Substitutions in an antibody Fv directed at an HPt domain-containing protein

The target is a histidine-containing phosphotransfer (HPt) domain-containing protein from unclassified Lachnospiraceae.

Target sequence: MQIKDLAGHGFDLDEAMELCIGDEEIYKEVLETALEEGREKIPLLKNLMETEDYERYIIEAHGLKNAAKQIGAKNLSEIAKKSELEGKAGHIDFMKENHERLLGEYSKVVEVLQELF

Starting Fv, with heavy chain (HC) and light chain (LC) each numbered sequentially: VH: DVQLQESGPSLVKPSQTLSLTCSVTGDSDNDFFWSWIRKFPGNRLEYMGYVLYLASPRYNPSLKSRISITRDTSKNQYYLDLNSVTTEDTATYYCANDGGAYWGQGTLVTVSA VL: DIVLTQSPATLSVTPGNSVSLSCRASQSVGDKLHWYQQKSHESPRLLIKAASTLMSGIPSRFSGSGSGTDFTLSINSVETEDFGMYFCQQESKDSFTFGGGTKLEIK

Co-folded model of the target and the binder:
Amino acid sequence: MQIKDLAGHGFDLDEAMELCIGDEEIYKEVLETALEEGREKIPLLKNLMETEDYERYIIEAHGLKNAAKQIGAKNLSEIAKKSELEGKAGHIDFMKENHERLLGEYSKVVEVLQELF
Amino acid sequence: DVQLQESGPSLVKPSQTLSLTCSVTGDSDNDFFWSWIRKFPGNRLEYMGYVLYLASPRYNPSLKSRISITRDTSKNQYYLDLNSVTTEDTATYYCANDGGAYWGQGTLVTVSA
Amino acid sequence: DIVLTQSPATLSVTPGNSVSLSCRASQSVGDKLHWYQQKSHESPRLLIKAASTLMSGIPSRFSGSGSGTDFTLSINSVETEDFGMYFCQQESKDSFTFGGGTKLEIK
């Protein structure tokens, strides 16, 4: 798999390249960092939901929104953004309902990135 | 609606380390590209370096041995350290975001004995 | 390093007239060339991104053109608030060099 193939997996490569100043070597570094973070953050998000640590979950959703946008994973970024915004507004039930969508999309993104490296 | 503010000393002695902070307020949804630029007397601009959200910092080769750019995303702060300064490092220092769409007001740093 | 050469160094103009400022790169930067304005005692202001994209809030009398190594900033019907320094900057390589600037001044 090459970087250009990410478009077939729902990545917005035009926006991602713009956020990486048009530098493919930087984009590769960003993608690798996102993969490494995903391997750590997916178990973390599961634990935070199980232990009802919603404050930290919101912090992690904020970071995930930004990381996903940086790599061009638009759907994941939007899902994480919704959890962040609704959680900050006190709508914890939304965060709980959205959790499985977030993990599912995050896992899909990590799997695609693993194919790239 | 992003606002940037440089802070740090206005006077630094030769051979010391110049340390500046860029504090960011406003909407952070577009905070992916952070840079430091300086303007020398005589209107010459020098791009010092930058950091992207998930990438390592990149530096102007002329400064590579002396410069460090770091960040604390939990505080929305970006930092510049410039080691072993001389009077030639006297300049106005700016932080900038979003590829130059947003700039701080700049802070004059004088290097003098 | 990519060297950006701006010309002329100083451009004197009567308000109402049009001007063109040149920026030449020592090697191709594609379209990754930006134009900044800096007035006395102000921070730089991004006018044109990626050679030709006018930034929001910038008057339409400003325009940019070119690609590769030769770039032009045009100001149609210069106004008194336009006087100041103009810089080009490349974002093609890590050094992200600035040009030496063109001073636009009243004739």
């Amino acid at each position: 798999m090459q970087i250009k193939d990410l478009a077939g997996h729902g990545f917005d490569l035009d926006e991602a390249m713009e956020l990486c100043i048009g530098d493919e070597e930087i984009y590769k570094e960003v993608l690798e960092t996102a993969l490494e973070e995903g391997r750590e953050k997916i178990p973390l998000l599961k634990n935070l939901m199980e232990t009802e640590d919603y404050e930290r979950y919101i912090i992690e959703a904020h970071g995930l929104k930004n990381a996903a946008k940086q790599i061009g994973a638009k759907n994941l970024s939007e899902i994480a953004k919704k959890s962040e915004l609704e959680g900050k507004a006190g709508h914890i039930d939304f965060m709980k309902e959205n959790h499985e969508r977030l993990l599912g999309e995050y896992s899909k993104v990590v799997e695609v990135l693993q194919e790239l490296f | 609606d992003v606002q940037l503010q440089e802070s740090g000393p206005s006077l630094v002695k030769p051979s010391q380390t110049l340390s500046l902070t860029c504090s960011v307020t406003g909407d952070s949804d577009n905070d992916f590209f952070w840079s430091w630029i300086r303007k020398f007397p005589g209107n010459r601009l020098e791009y010092m370096g930058y950091v992207l959200y998930l990438a390592s910092p990149r530096y102007n080769p002329s400064l590579k041995s002396r410069i460090s750019i770091t960040r604390d995303t939990s505080k929305n702060q970006y930092y510049l350290d410039l080691n072993s300064v001389t009077t030639e490092d006297t300049a106005t220092y700016y932080c900038a975001n979003d590829g130059g769409a947003y700039w701080g007001q700049g802070t004059l740093v004088t290097v003098s004995a | 390093d990519i060297v950006l050469t701006q010309s002329p160094a100083t451009l004197s103009v009567t308000p109402g007239n049009s001007v063109s400022l040149s920026c030449r790169a020592s090697q191709s930067v594609g379209d990754k060339l930006h134009w900044y304005q800096q007035k006395s005692h102000e921070s730089p202001r991004l006018l044109i991104k990626a050679a030709s994209t006018l930034m929001s809030g910038i008057p339409s009398r400003f325009s940019g053109s070119g690609s590769g190594t030769d770039f032009t900033l045009s100001i149609n019907s210069v106004e008194t608030e336009d006087f100041g320094m103009y810089f080009c900057q490349q974002e093609s390589k890590d050094s992200f060099t600035f040009g030496g600037g063109t001073k636009l001044e009243i004739k």

All structures and effects described here are computed, by comparing predicted interfaces, and none has been measured.

The first mutant carries HC S56I in CDR-H2, where the serine hydrogen-bonds to target E29 through both backbone and side chain. The predicted effect on binding is neutral. Isoleucine keeps the backbone bond and rests against E29, which suggests that the hydroxyl is dispensable or that packing compensates for it. The starting sequence remains the working design.

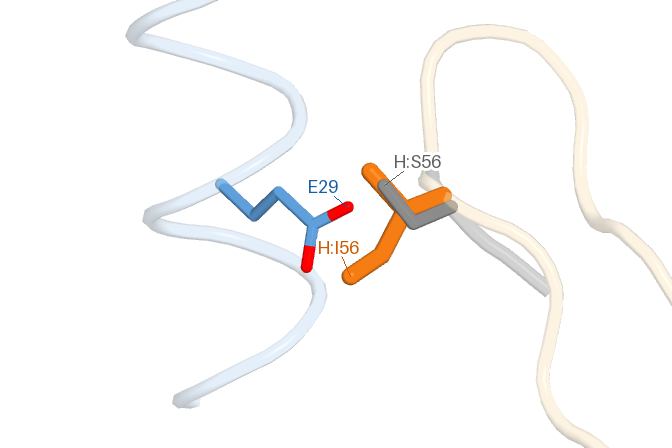
HC S56I beside target E29, with the old side chain in gray, the new one in orange and the target residue in blue. Only one of the repeated predictions is pictured each time, with dashes for its possible hydrogen bonds; the description keeps to bonds found in a majority of the models.

HC R58M replaces a CDR-H2 arginine that forms a salt bridge with target E29. Given this substitution, predicted binding drops. Methionine finds no lasting contact with the target, and HC F32 loses target Q70, although LC K93 comes to touch target D23. The likely cost is the missing charge pair, and the arginine stays.

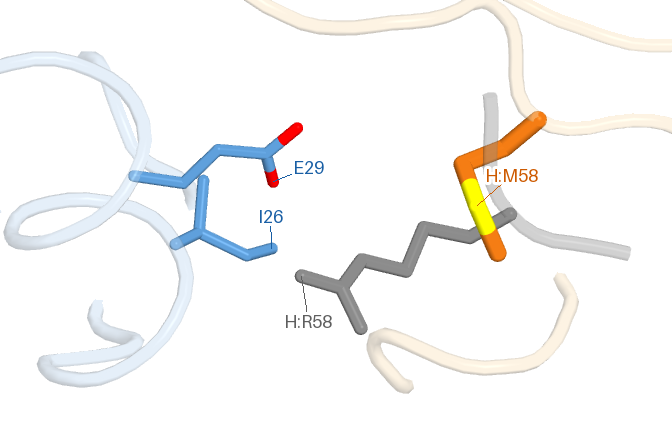
HC R58M, shown with target I26 and E29.

In CDR-H1, HC F33L alters a phenylalanine that lies against target I21. The expectation is that it leaves binding unchanged. Leucine still reaches I21, while HC L52 loses target C20 and LC K93 gains target D23. A smaller hydrophobic side chain apparently serves about as well as the ring, but the substitution is not adopted.

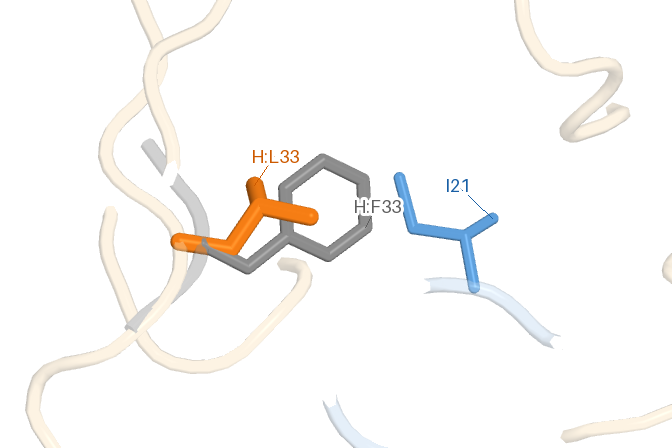
HC F33L next to target I21.

HC A55H puts an imidazole in place of a CDR-H2 methyl group that touches target E29. The mutant is classed as affinity-reducing in the prediction. Histidine contacts target I26, E29 and V30 and hydrogen-bonds to E29, but the hydrogen bonds from HC S56 and the salt bridge from HC R58 to that glutamate disappear. The larger residue seems to displace better interactions than it supplies, and alanine is retained.

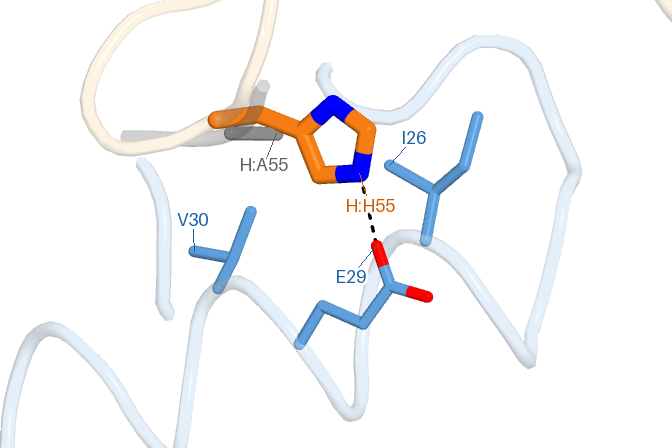
HC A55H among target I26, E29 and V30.

HC L52Y changes a CDR-H2 leucine that sits against target C20 and I26. The computed effect on binding is strongly negative. Tyrosine keeps these contacts and adds target I21, yet HC F33 and HC Y50 both lose I21, and HC Y53 loses its backbone hydrogen bond to target Q70. The ring is probably too bulky to fit without disturbing its neighbours, so leucine stays.

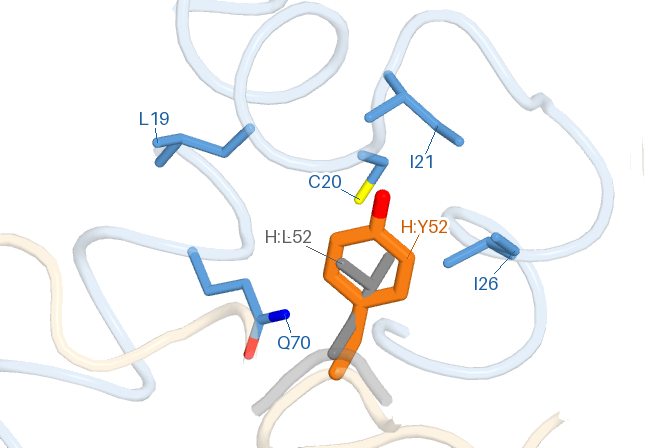
HC L52Y with nearby target residues, including C20, I21 and I26.

HC L54S concerns the CDR-H2 leucine that meets target V30, T33, A34 and A67, a largely nonpolar helical surface, and bonds to T33 through its backbone. With serine here, modelled binding falls. Of the packing, only that with V30 survives. The backbone still bonds to T33 and gains a bond to target Q70, while HC Y53 loses its own. A small polar residue presumably leaves this surface poorly covered, and the mutant is set aside.

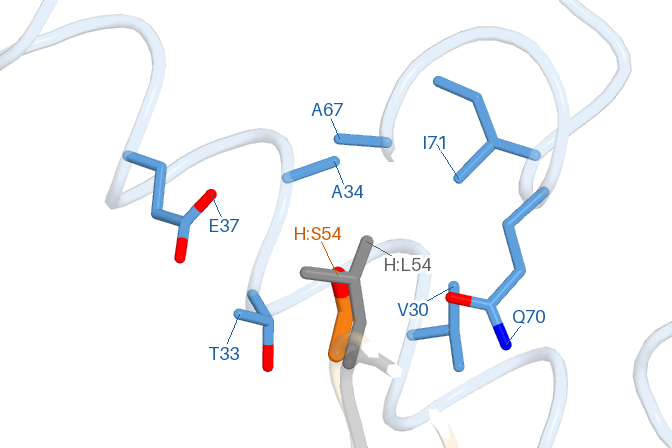
HC L54S facing the target surface around V30, T33, A34 and A67.

HC R58G removes the side chain that pairs with target E29. This is predicted to weaken binding. Glycine makes no persistent contact, HC L52 parts from target C20, and the backbone bond from HC Y53 to target Q70 is lost. As with methionine, the absent salt bridge is the simplest explanation, perhaps compounded by a more flexible backbone. The working design is unchanged.

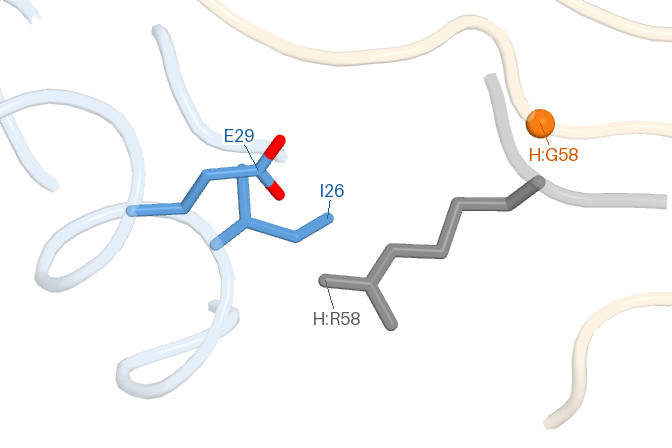
HC R58G, shown with target I26 and E29.

HC L54I exchanges the leucine on target V30, T33, A34 and A67 for its isomer. The predicted classification is affinity-reducing. Isoleucine holds V30, A34 and A67 but loses both the packing and the backbone bond with T33, and HC L52 no longer touches target C20. Together with the serine result, this suggests that the site needs the shape of leucine as well as its hydrophobicity. Leucine is kept.

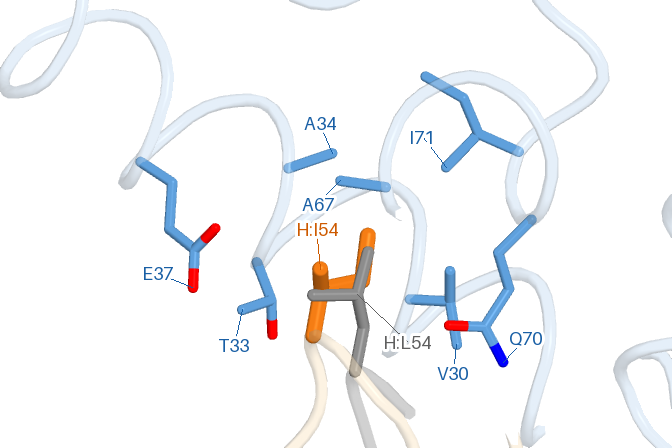
HC L54I and the target surface around V30, T33, A34 and A67.

HC R58Q places a neutral amide at the position that bridges to target E29. Its modelled effect on binding is negative. Glutamine does not settle on any target residue, and the other contacts are unaltered, making this the clearest indication that the charge pair itself matters. Polarity alone appears insufficient, and the substitution is discarded.

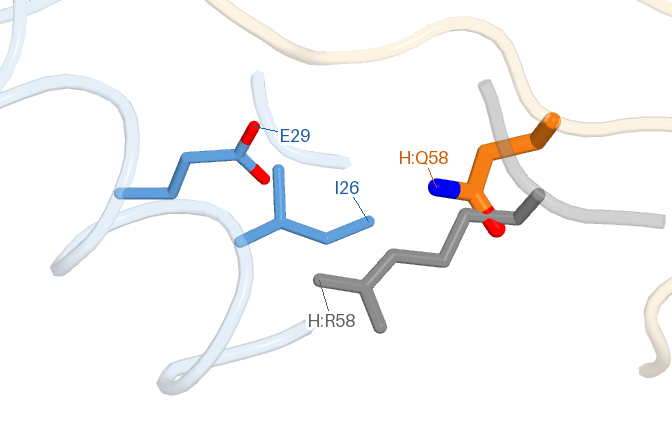
HC R58Q near target I26 and E29.

HC Y53R replaces a CDR-H2 tyrosine that lies against target N66 and A67 and makes a backbone hydrogen bond to target Q70. Given this substitution, predicted binding rises. Arginine lies along N66 and Q70, without the A67 contact or the backbone bond. A long, flexible polar side chain may suit these amides better than a rigid ring, although no new salt bridge appears to explain the gain. HC Y53R enters the working design.

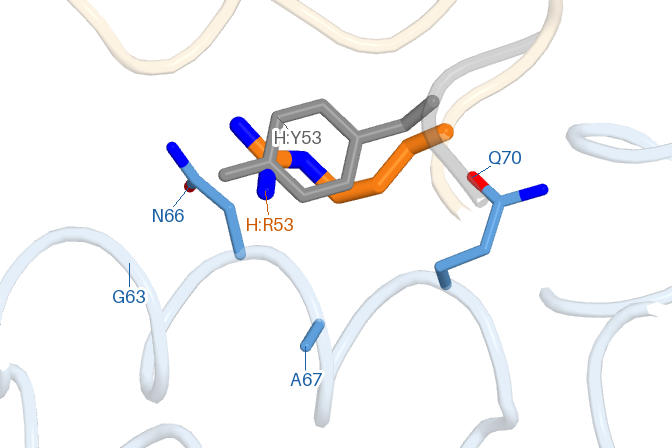
HC Y53R with target G63, N66, A67 and Q70.

On this background, HC L52G removes a leucine that now touches target C20, I21 and I26. The expectation is that binding weakens. Glycine maintains none of these contacts and probably leaves a gap over the hydrophobic patch. Considered alongside tyrosine, it points to a need for a nonpolar residue of intermediate size, and leucine remains.

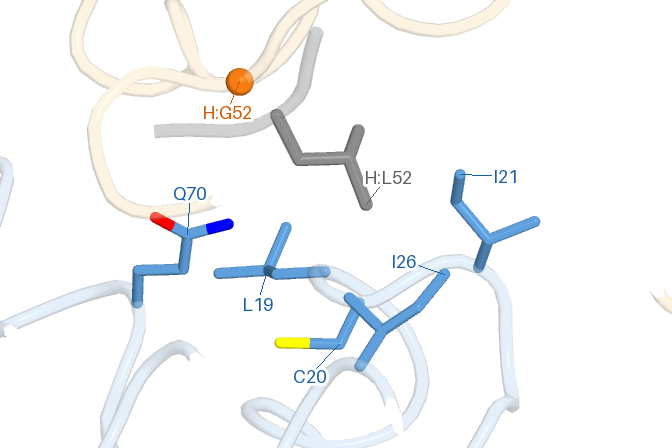
HC L52G beside the target patch containing C20, I21 and I26.

HC S28T adds a methyl group to a CDR-H1 serine that only grazes target H62 and N66. The mutant is computed to be affinity-neutral. Threonine is just as peripheral. Elsewhere, HC R53 gains a backbone bond to target Q70, while HC D29 comes close to the like-charged target E84. These changes may offset each other or may simply be minor. The working design keeps serine.

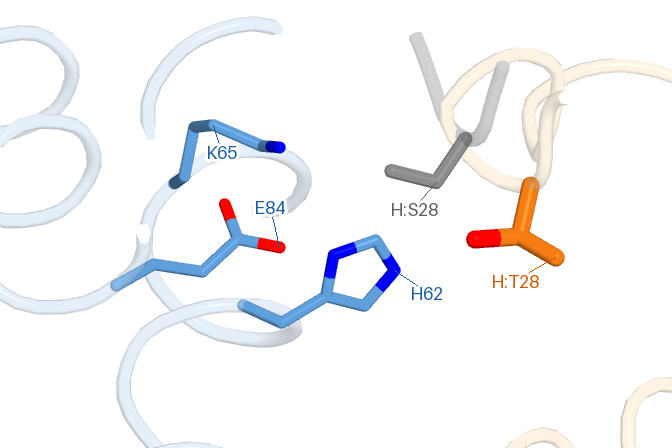
HC S28T, shown with target H62, K65 and E84.

HC Y50F takes the hydroxyl from a CDR-H2 tyrosine that rests on target I21. The predicted effect on binding is negative. Phenylalanine still covers I21, and HC L54 gains a backbone bond to target Q70, so the contacts do not account for the result. The hydroxyl might help to position the ring within the Fv. Tyrosine is retained.

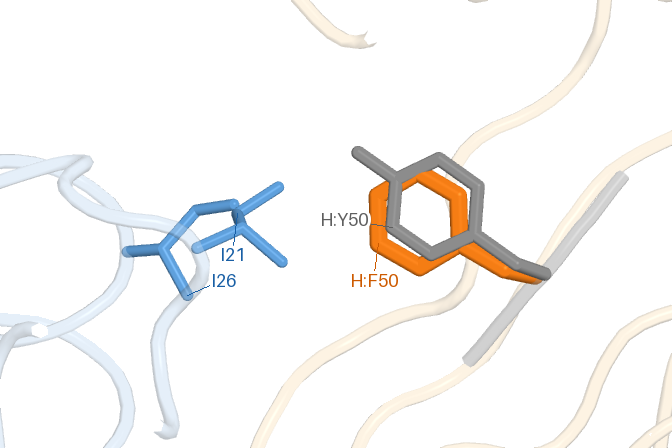
HC Y50F next to target I21 and I26.

LC S92N alters a CDR-L3 serine that has no regular contact with the target. With asparagine in its place, modelled binding increases. The new residue does not engage the target either, although HC R53 gains a backbone hydrogen bond to target Q70. Any benefit is probably indirect, perhaps through loop conformation, and that bond is an incomplete explanation because it also accompanies the neutral HC S28T. LC S92N joins HC Y53R in the working design.

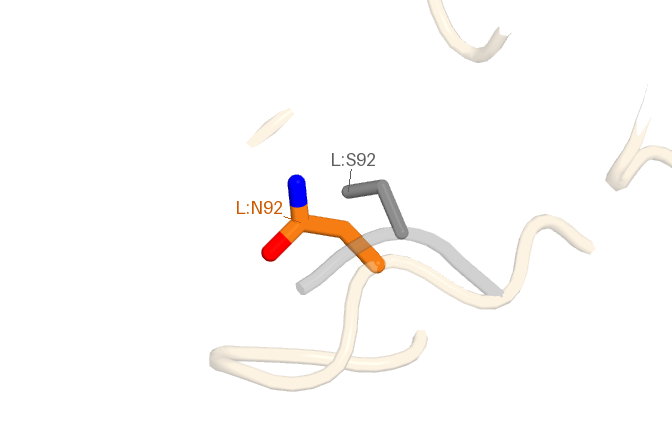
LC S92N, with no target residue near enough to be drawn.

HC R53Y restores the original tyrosine where arginine now contacts target N66 and Q70 and bonds to Q70 through its backbone. This is predicted to weaken binding greatly. Tyrosine returns to target N66 and A67 and keeps the backbone bond, and HC D29 gains a salt bridge with target K81. The preference for arginine thus holds in both backgrounds, possibly because of its fit against Q70, though the contacts do not explain so large a difference. Arginine stays.

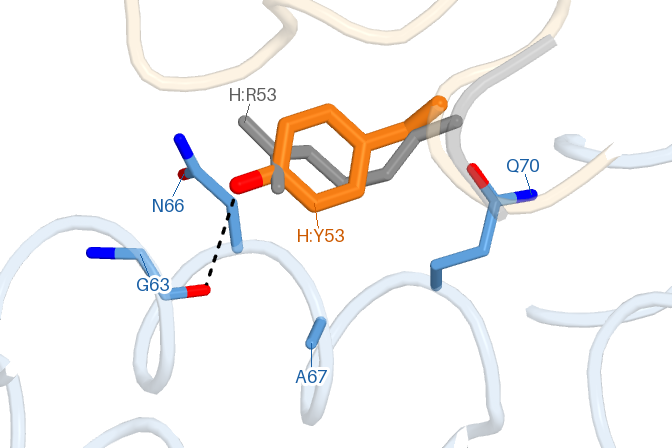
HC R53Y with target G63, N66, A67 and Q70.

LC E91M replaces a CDR-L3 glutamate that lightly brushes target I21. The prediction classes this mutant as affinity-reducing. Methionine has no stable target contact, HC L52 loses I21, and HC R53 loses both its packing and its backbone bond with target Q70. The glutamate may therefore support the placement of the heavy-chain loop despite contributing little directly. It is kept.

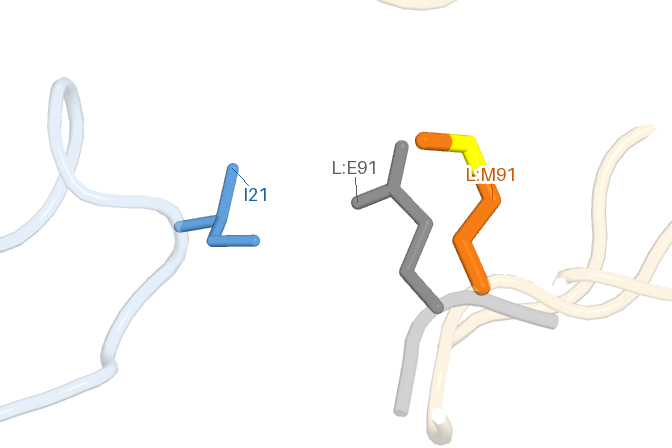
LC E91M near target I21.

HC R58G is now made in the working design containing HC Y53R and LC S92N, where HC R58 lies against target I26 as well as pairing with target E29. The computed effect on binding is strongly negative. Glycine makes neither interaction, and HC L52 loses target C20, I21 and I26. New contacts from HC R53 to target G63 and a salt bridge from HC D29 to target K81 do not compensate. The arginine, which is retained, plausibly helps to seat CDR-H2 on the hydrophobic patch.

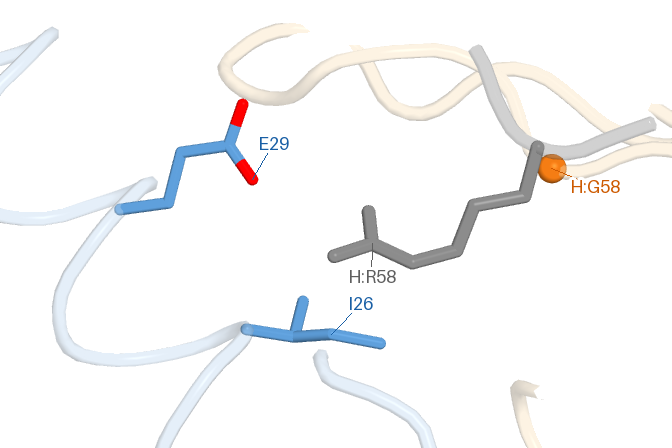
HC R58G in the updated working design, with target I26 and E29.

LC K93L changes a CDR-L3 lysine that, in the working design, touches target D23 and I26 and forms salt bridges with target D23 and E25. Given this substitution, predicted binding drops. Leucine preserves the packing but cannot pair with either carboxylate, which suggests that the positive charge is what this acidic patch rewards. The lysine remains.

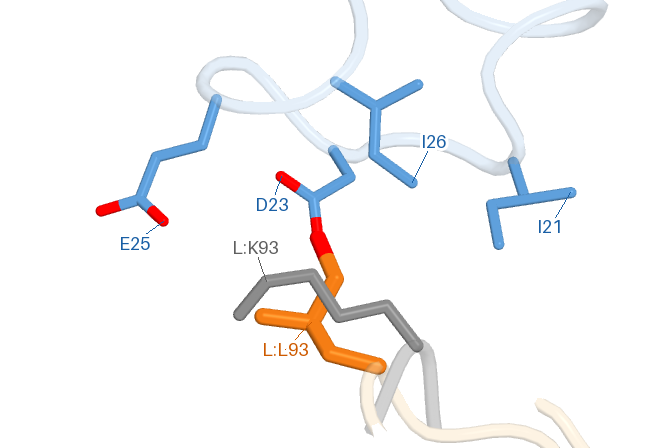
LC K93L among target I21, D23, E25 and I26.

The best design overall carries HC Y53R and LC S92N. It is predicted to bind far better than the starting Fv, and its interface is modelled with confidence.

Final sequence: VH: DVQLQESGPSLVKPSQTLSLTCSVTGDSDNDFFWSWIRKFPGNRLEYMGYVLRLASPRYNPSLKSRISITRDTSKNQYYLDLNSVTTEDTATYYCANDGGAYWGQGTLVTVSA VL: DIVLTQSPATLSVTPGNSVSLSCRASQSVGDKLHWYQQKSHESPRLLIKAASTLMSGIPSRFSGSGSGTDFTLSINSVETEDFGMYFCQQENKDSFTFGGGTKLEIK

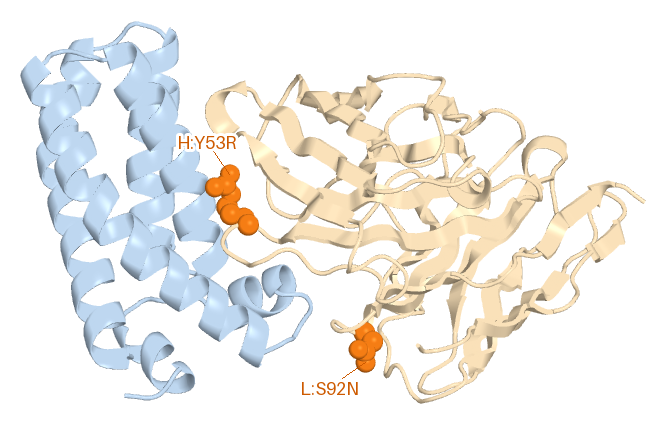
The whole final complex, with the target in pale blue, the binder in pale orange and the side chains of HC R53 and LC N92 as orange spheres.

The predictions favor a binder whose CDR-H2 carries most of the interface with closely fitted nonpolar side chains. Leucine is preferred at HC 52, against target C20, I21 and I26, over both glycine and tyrosine. It is also preferred at HC 54, against target V30, T33, A34 and A67, over serine and even isoleucine. Target I21 is further covered by HC F33, HC Y50 and LC F96, with leucine tolerated at HC 33 and tyrosine favored over phenylalanine at HC 50. HC D29, paired with target K65, and HC F32, against target L19, N66, K69 and Q70, are present in both the starting and final interfaces but are untested.

Around this core, the predictions favor basic residues: arginine at HC 58 for target E29, lysine at LC 93 for target D23 and E25, and arginine at HC 53 beside target N66 and Q70. Glutamate at LC 91 and asparagine at LC 92 appear to help indirectly, while HC 28 accepts threonine and HC 56 accepts isoleucine. The changes they disfavor are neutralizing the partners of the target's acidic residues, resizing or reshaping the core leucines, and adding bulk at HC 55, where new contacts come at the expense of the existing bonds to target E29.